# A two-helix minibinder against a DUF177 domain protein

The surface covered by the binder, on a DUF177 domain-containing protein from Thermodesulfobacteriota, combined an acidic loop, a tyrosine-bearing strand and a largely hydrophobic helix with its neighboring loops. The 70-residue binder lay across it with two helices. All structures and binding outcomes here were computed, and none was measured in an experiment.

Target sequence: MKIILNNIPEEGLSLHFHRDGDWFRNLLPKREKHDFSLRNVDVSCTAKRIRENVLIDGNLETIVASNCCRCLEITQLPVKSTFRYTFAPAKDGDTEEEELAPEDLEYGYYHDDVIDLDTIIFEQIMLQIPMKALCTDTCKGLCPYCGNNLNMASCGCHADRINEKLAVLKNFKVSDNK

Starting binder: GNLEGLSKSEREELKLKRKIARKIIRLKINALRQAIRNVREGKVDASEEEKEFFIKKARIMIEFYEEQLQ

A script chose the mutations, always in the binder. Each variant was compared with the working design, the best one up to that point.

(1) L16→S left predicted affinity about the same and was not kept. Leucine, in the first helix, had rested against the target's D92, whereas serine found no lasting partner. That contact between a nonpolar side chain and an acidic residue apparently contributed little.

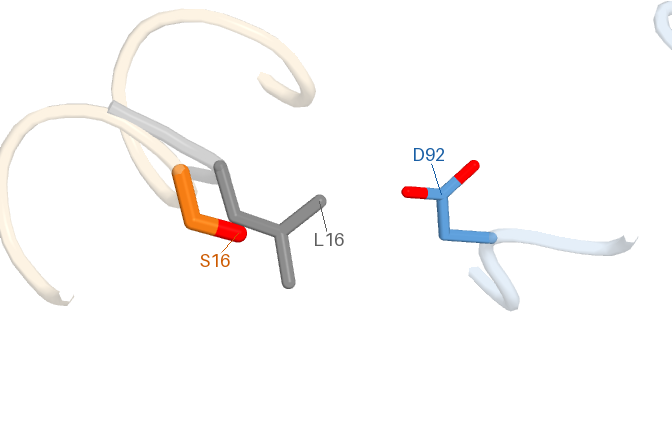
L16→S near target D92, with the old side chain in gray, the new one in orange and target residues in blue. Only one of the repeated predictions is pictured each time, with dashes for its possible hydrogen bonds; only those that persist from model to model count as bonds in the text.

(2) L3→F/E49→D ranked level with the working design, which stayed unchanged. Neither residue at loop position 3 engaged the target steadily. In the second helix, the shorter aspartate gave up glutamate's salt bridge to target K132 and only grazed M131, suggesting that the bridge was dispensable.

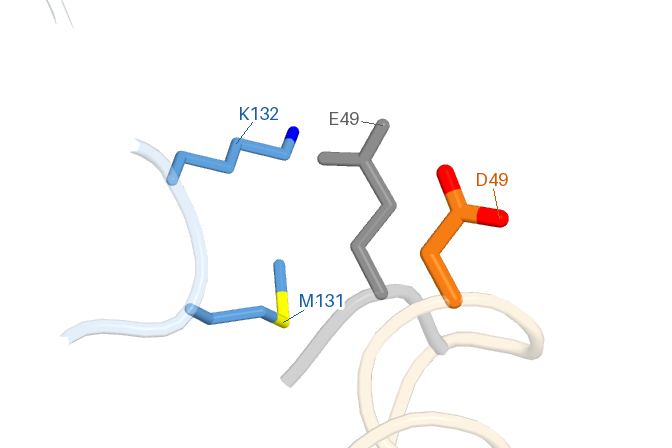
E49→D beside target M131 and K132.

(3) E67→D was neither favored nor disfavored by the calculation and was set aside. Glutamate, near the end of the second helix, had leaned on target P29. Aspartate, one carbon shorter, lost that seemingly minor contact.

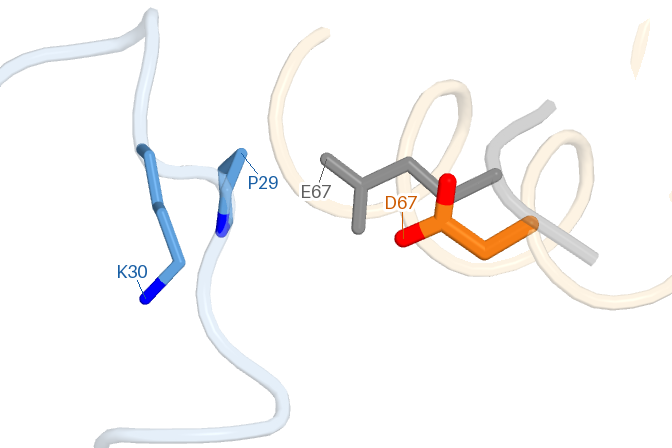
E67→D with target P29 and K30.

(4) K23→R made no appreciable difference to the ranking and was dropped. The first-helix lysine had only brushed target T95 and E96, and arginine kept the charge without gaining a stable contact.

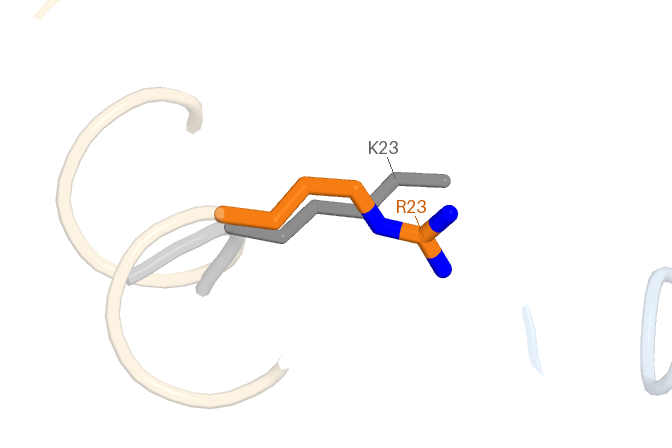
K23→R, with the old binder laid onto the new pose and no target residue close enough to draw.

(5) I24→H/L27→F was predicted to strengthen binding and became the working design. Both first-helix positions kept their target partners, Y109 for position 24 and L100 for position 27. Nearby, binder K17 gained target A90, and R18 replaced A21 against target H111. The new rings may have covered the surface more fully, but neither mutation could be credited alone.

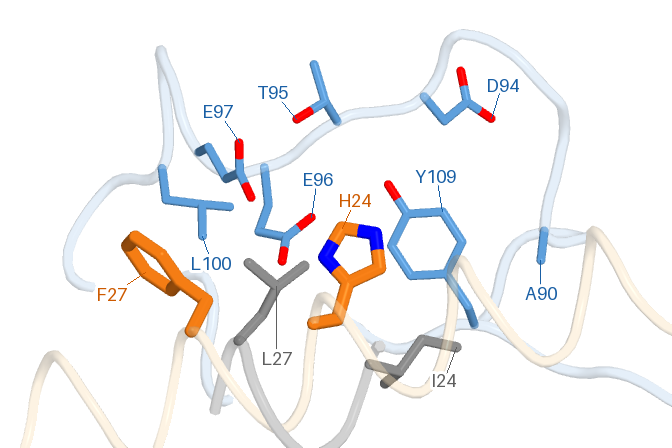
I24→H/L27→F among target A90, E96, E97, L100 and Y109.

(6) With H24→F/M61→A, predicted affinity fell sharply, and the pair was discarded. Histidine had lain against target Y109, and the second-helix methionine against M126. The variant could not be placed reliably. Alanine may have left a gap, or phenylalanine may have crowded the strand.

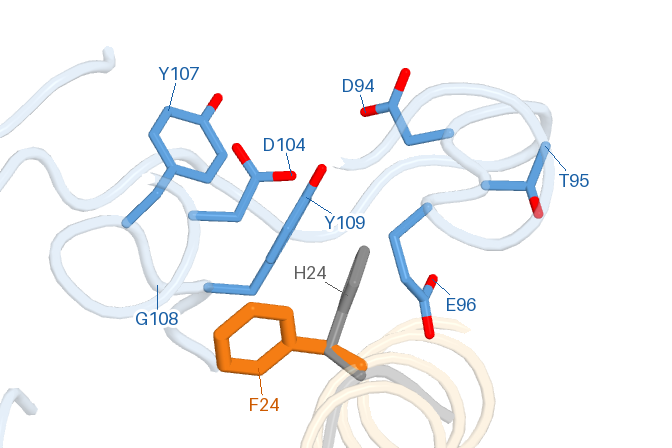
H24→F near target Y107, G108 and Y109, with the variant laid onto the earlier design's pose.

(7) H24→Y/E49→D ranked worse and was not adopted. Tyrosine retained target Y109, added L100 and G108, and hydrogen-bonded to the Y107 backbone. Aspartate again lost the K132 bridge, while binder E63 lost a bond to the target's E32 backbone. Since E49→D had been tolerated in variant 2, tyrosine was the likelier cause, although its richer contacts did not explain the decline.

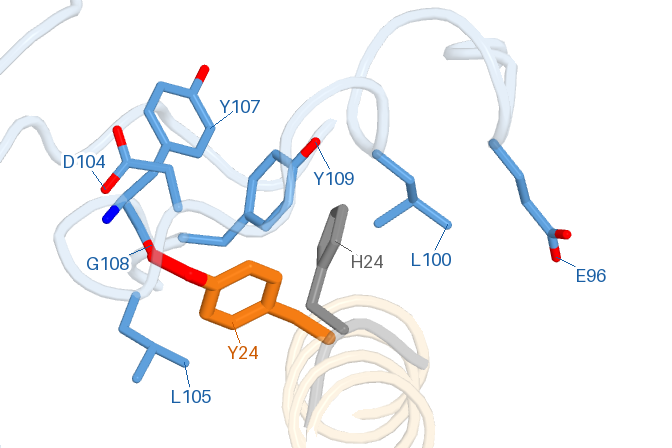
H24→Y with target L100, Y107, G108 and Y109.

(8) The calculation disfavored K23→R/M61→Y, so the working design stood. Lysine had skimmed target T95, E96 and E97, and methionine had packed against M126; no dependable pose emerged for their replacements. Given the earlier neutrality of K23→R, suspicion fell on the rigid tyrosine, which might fit less readily than a flexible methionine.

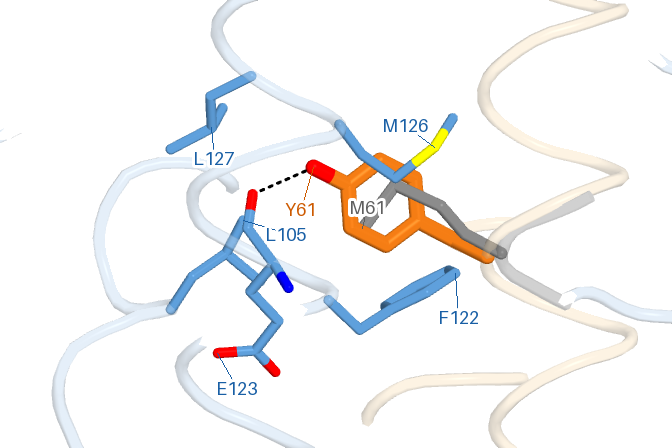
M61→Y near target F122, E123, M126 and L127.

(9) K23→R, now on the design carrying H24 and F27, left predicted binding essentially unchanged and was not retained. Arginine settled against target E97, which lysine had scarcely reached, but formed no salt bridge. Its neutrality here further implicated Y61 in variant 8.

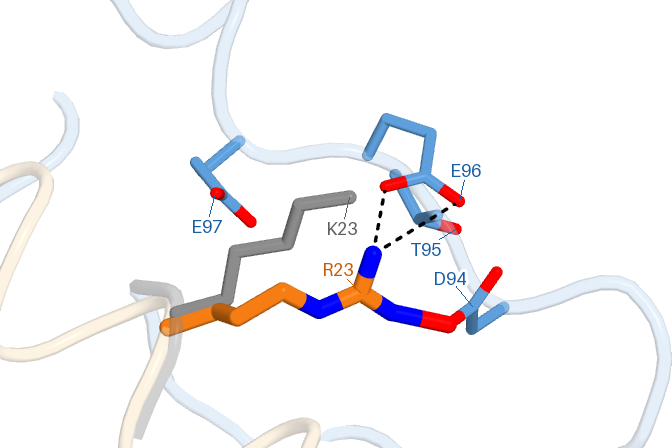
K23→R beside target D94, T95, E96 and E97.

(10) R59→M/F64→P was predicted to weaken binding and was rejected. In the second helix, arginine had touched target E32, and phenylalanine had packed against T119 and F122. The new pose was uncertain. Proline removes the aromatic ring and disrupts helical hydrogen bonding, a plausible cause, though the lost positive charge may also have mattered.

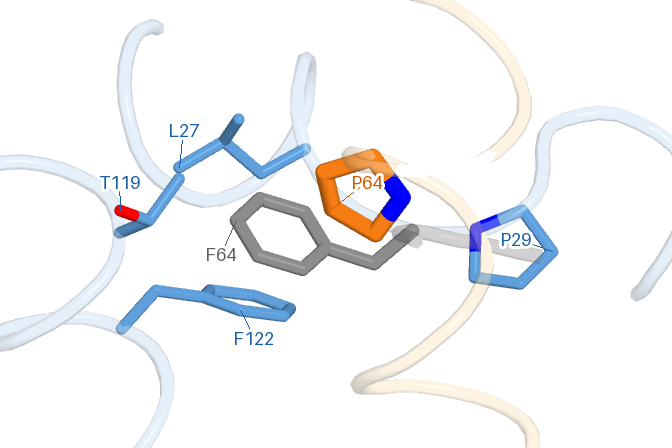
F64→P with target L27, P29, T119 and F122.

(11) F53→D raised predicted affinity greatly and was carried forward. The second-helix phenylalanine had lain across target I129, P130 and M131. Aspartate still touched M131 and also hydrogen-bonded to its backbone. The binder shifted, bringing I20, A21 and H24 against target D92, H111 and G108, respectively, while K17, R18 and E50 lost contacts. An exposed backbone amide probably suited a small hydrogen-bond acceptor better than a bulky ring, and the new pose may have added to the gain.

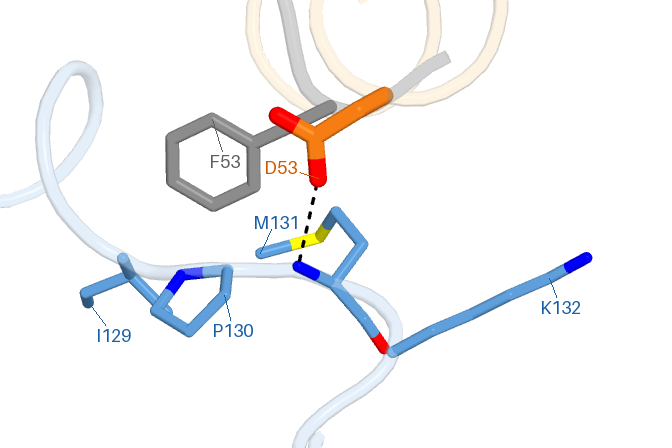
F53→D at target I129, P130, M131 and K132, with the old binder laid onto the new pose.

(12) L32→K ranked far worse and was abandoned. Lysine, in the first helix, formed a salt bridge with target E123 but gave up leucine's packing against L105. Binder H24 also lost target G108 and a bond to the Y109 backbone, and binder F27 lost Y107. The charge pair apparently could not repay the lost nonpolar contact and the looser hold on the strand.

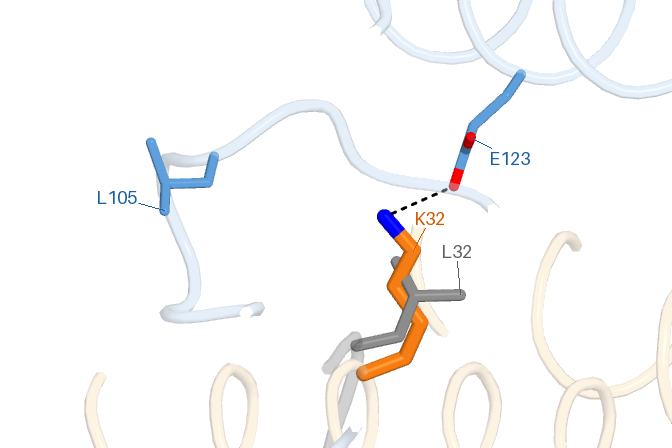
L32→K with target L105 and E123.

(13) H24→I/L32→Y was favored by the calculation and became the working design. Isoleucine, the original residue, kept target Y109 and traded F87, G108 and a backbone hydrogen bond for packing against A90, Y110 and H111. Tyrosine preserved the contact with target L105 while hydrogen-bonding to E123, combining what leucine and lysine had offered separately. Binder K17 formed a salt bridge to target D112, while L16 and I20 left D92. The share of each mutation remained unresolved.

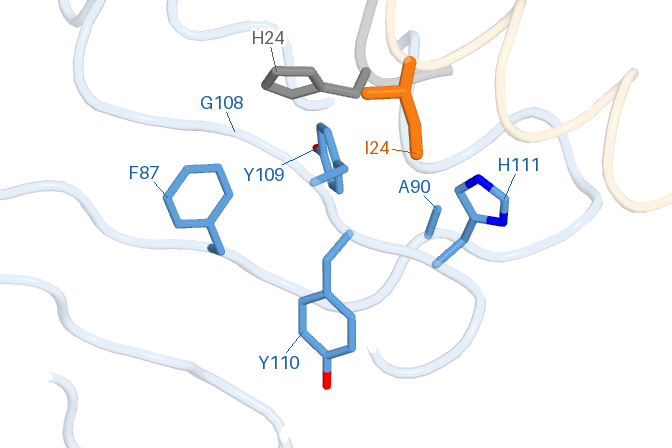
H24→I among target F87, A90, G108, Y109, Y110 and H111.

(14) Predicted affinity fell with F27→L/Y32→H, and neither mutation was kept. Leucine held only target Y109, where phenylalanine had also covered L100 and Y107. Histidine retained L105 and the hydrogen bond to E123 but no longer packed against that glutamate. Binder I60 also exchanged target E32 and F36 for H34. Either smaller side chain may have left the surface underfilled.

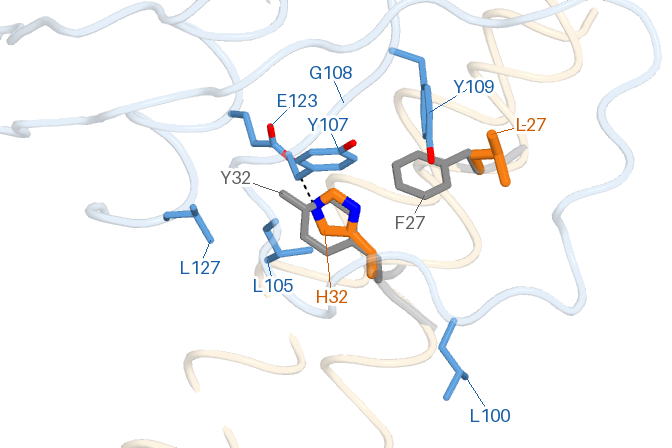
F27→L/Y32→H with target L100, L105, Y107, Y109 and E123.

(15) E63→Q ranked about the same, leaving the working design in place. Glutamine, in the second helix, removed a negative charge near target E32 and kept P29 but lost R31, while binder I60 and F64 also lost contacts. Any relief of repulsion may have been offset by poorer packing.

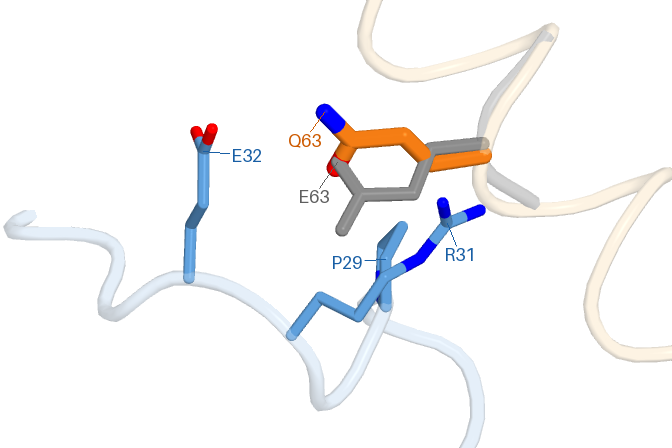
E63→Q near target P29, R31 and E32.

(16) I60→A/F64→P was strongly disfavored by the calculation and was discarded. Isoleucine had nestled among target P29, E32, F36 and M126, and phenylalanine among L27, P29, T119 and F122. No reliable pose was found. Stripping two large side chains from one helical face, with a proline distorting it, probably dismantled this hydrophobic patch.

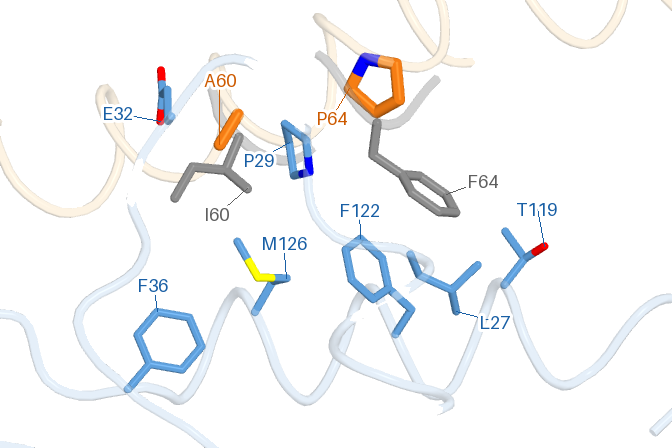
I60→A/F64→P with target L27, P29, E32, F36, T119, F122 and M126.

The best design overall was variant 13, which differed from the start by L27→F/L32→Y/F53→D. It ranked far better than the starting binder, and its interface was predicted with confidence.

Final binder: GNLEGLSKSEREELKLKRKIARKIIRFKINAYRQAIRNVREGKVDASEEEKEDFIKKARIMIEFYEEQLQ

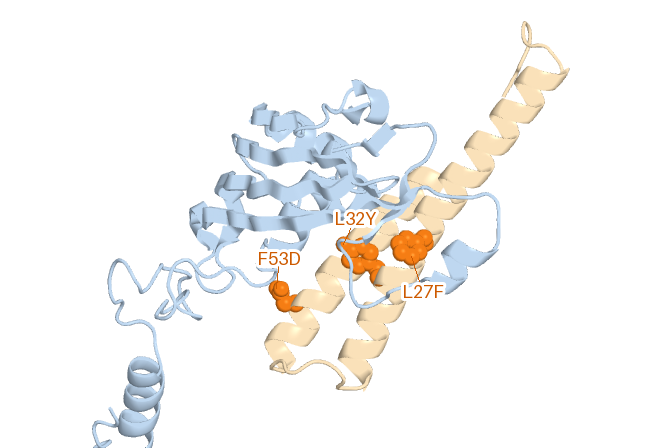
The final complex, with the target in pale blue, the binder in pale orange and side chains that differ from the start as orange spheres.

On the binder's first helix, the predictions favored phenylalanine at 27, against target L100, Y107 and Y109, and tyrosine at 32, spanning L105 and E123. Isoleucine at 24 accompanied them, although all three arrived in paired mutations. On the second helix, the clearest preference was for aspartate at 53, bonded to the target's M131 backbone. The favored designs also kept hydrophobic I60, M61 and F64 over target P29, F122 and M126. Binder K28 and Y65 paired with target E123, and K57 with the L127 and I129 backbone, but these were never varied.

The mutations tried at binder positions 3, 16, 23, 49, 63 and 67 appeared to matter little. The predictions argued against lysine at 32 and, less directly, against phenylalanine or tyrosine at 24, alanine at 60 or 61, tyrosine at 61 and proline at 64. Overall, they favored well-fitted nonpolar packing supported by hydrogen bonds over a salt bridge gained at its expense.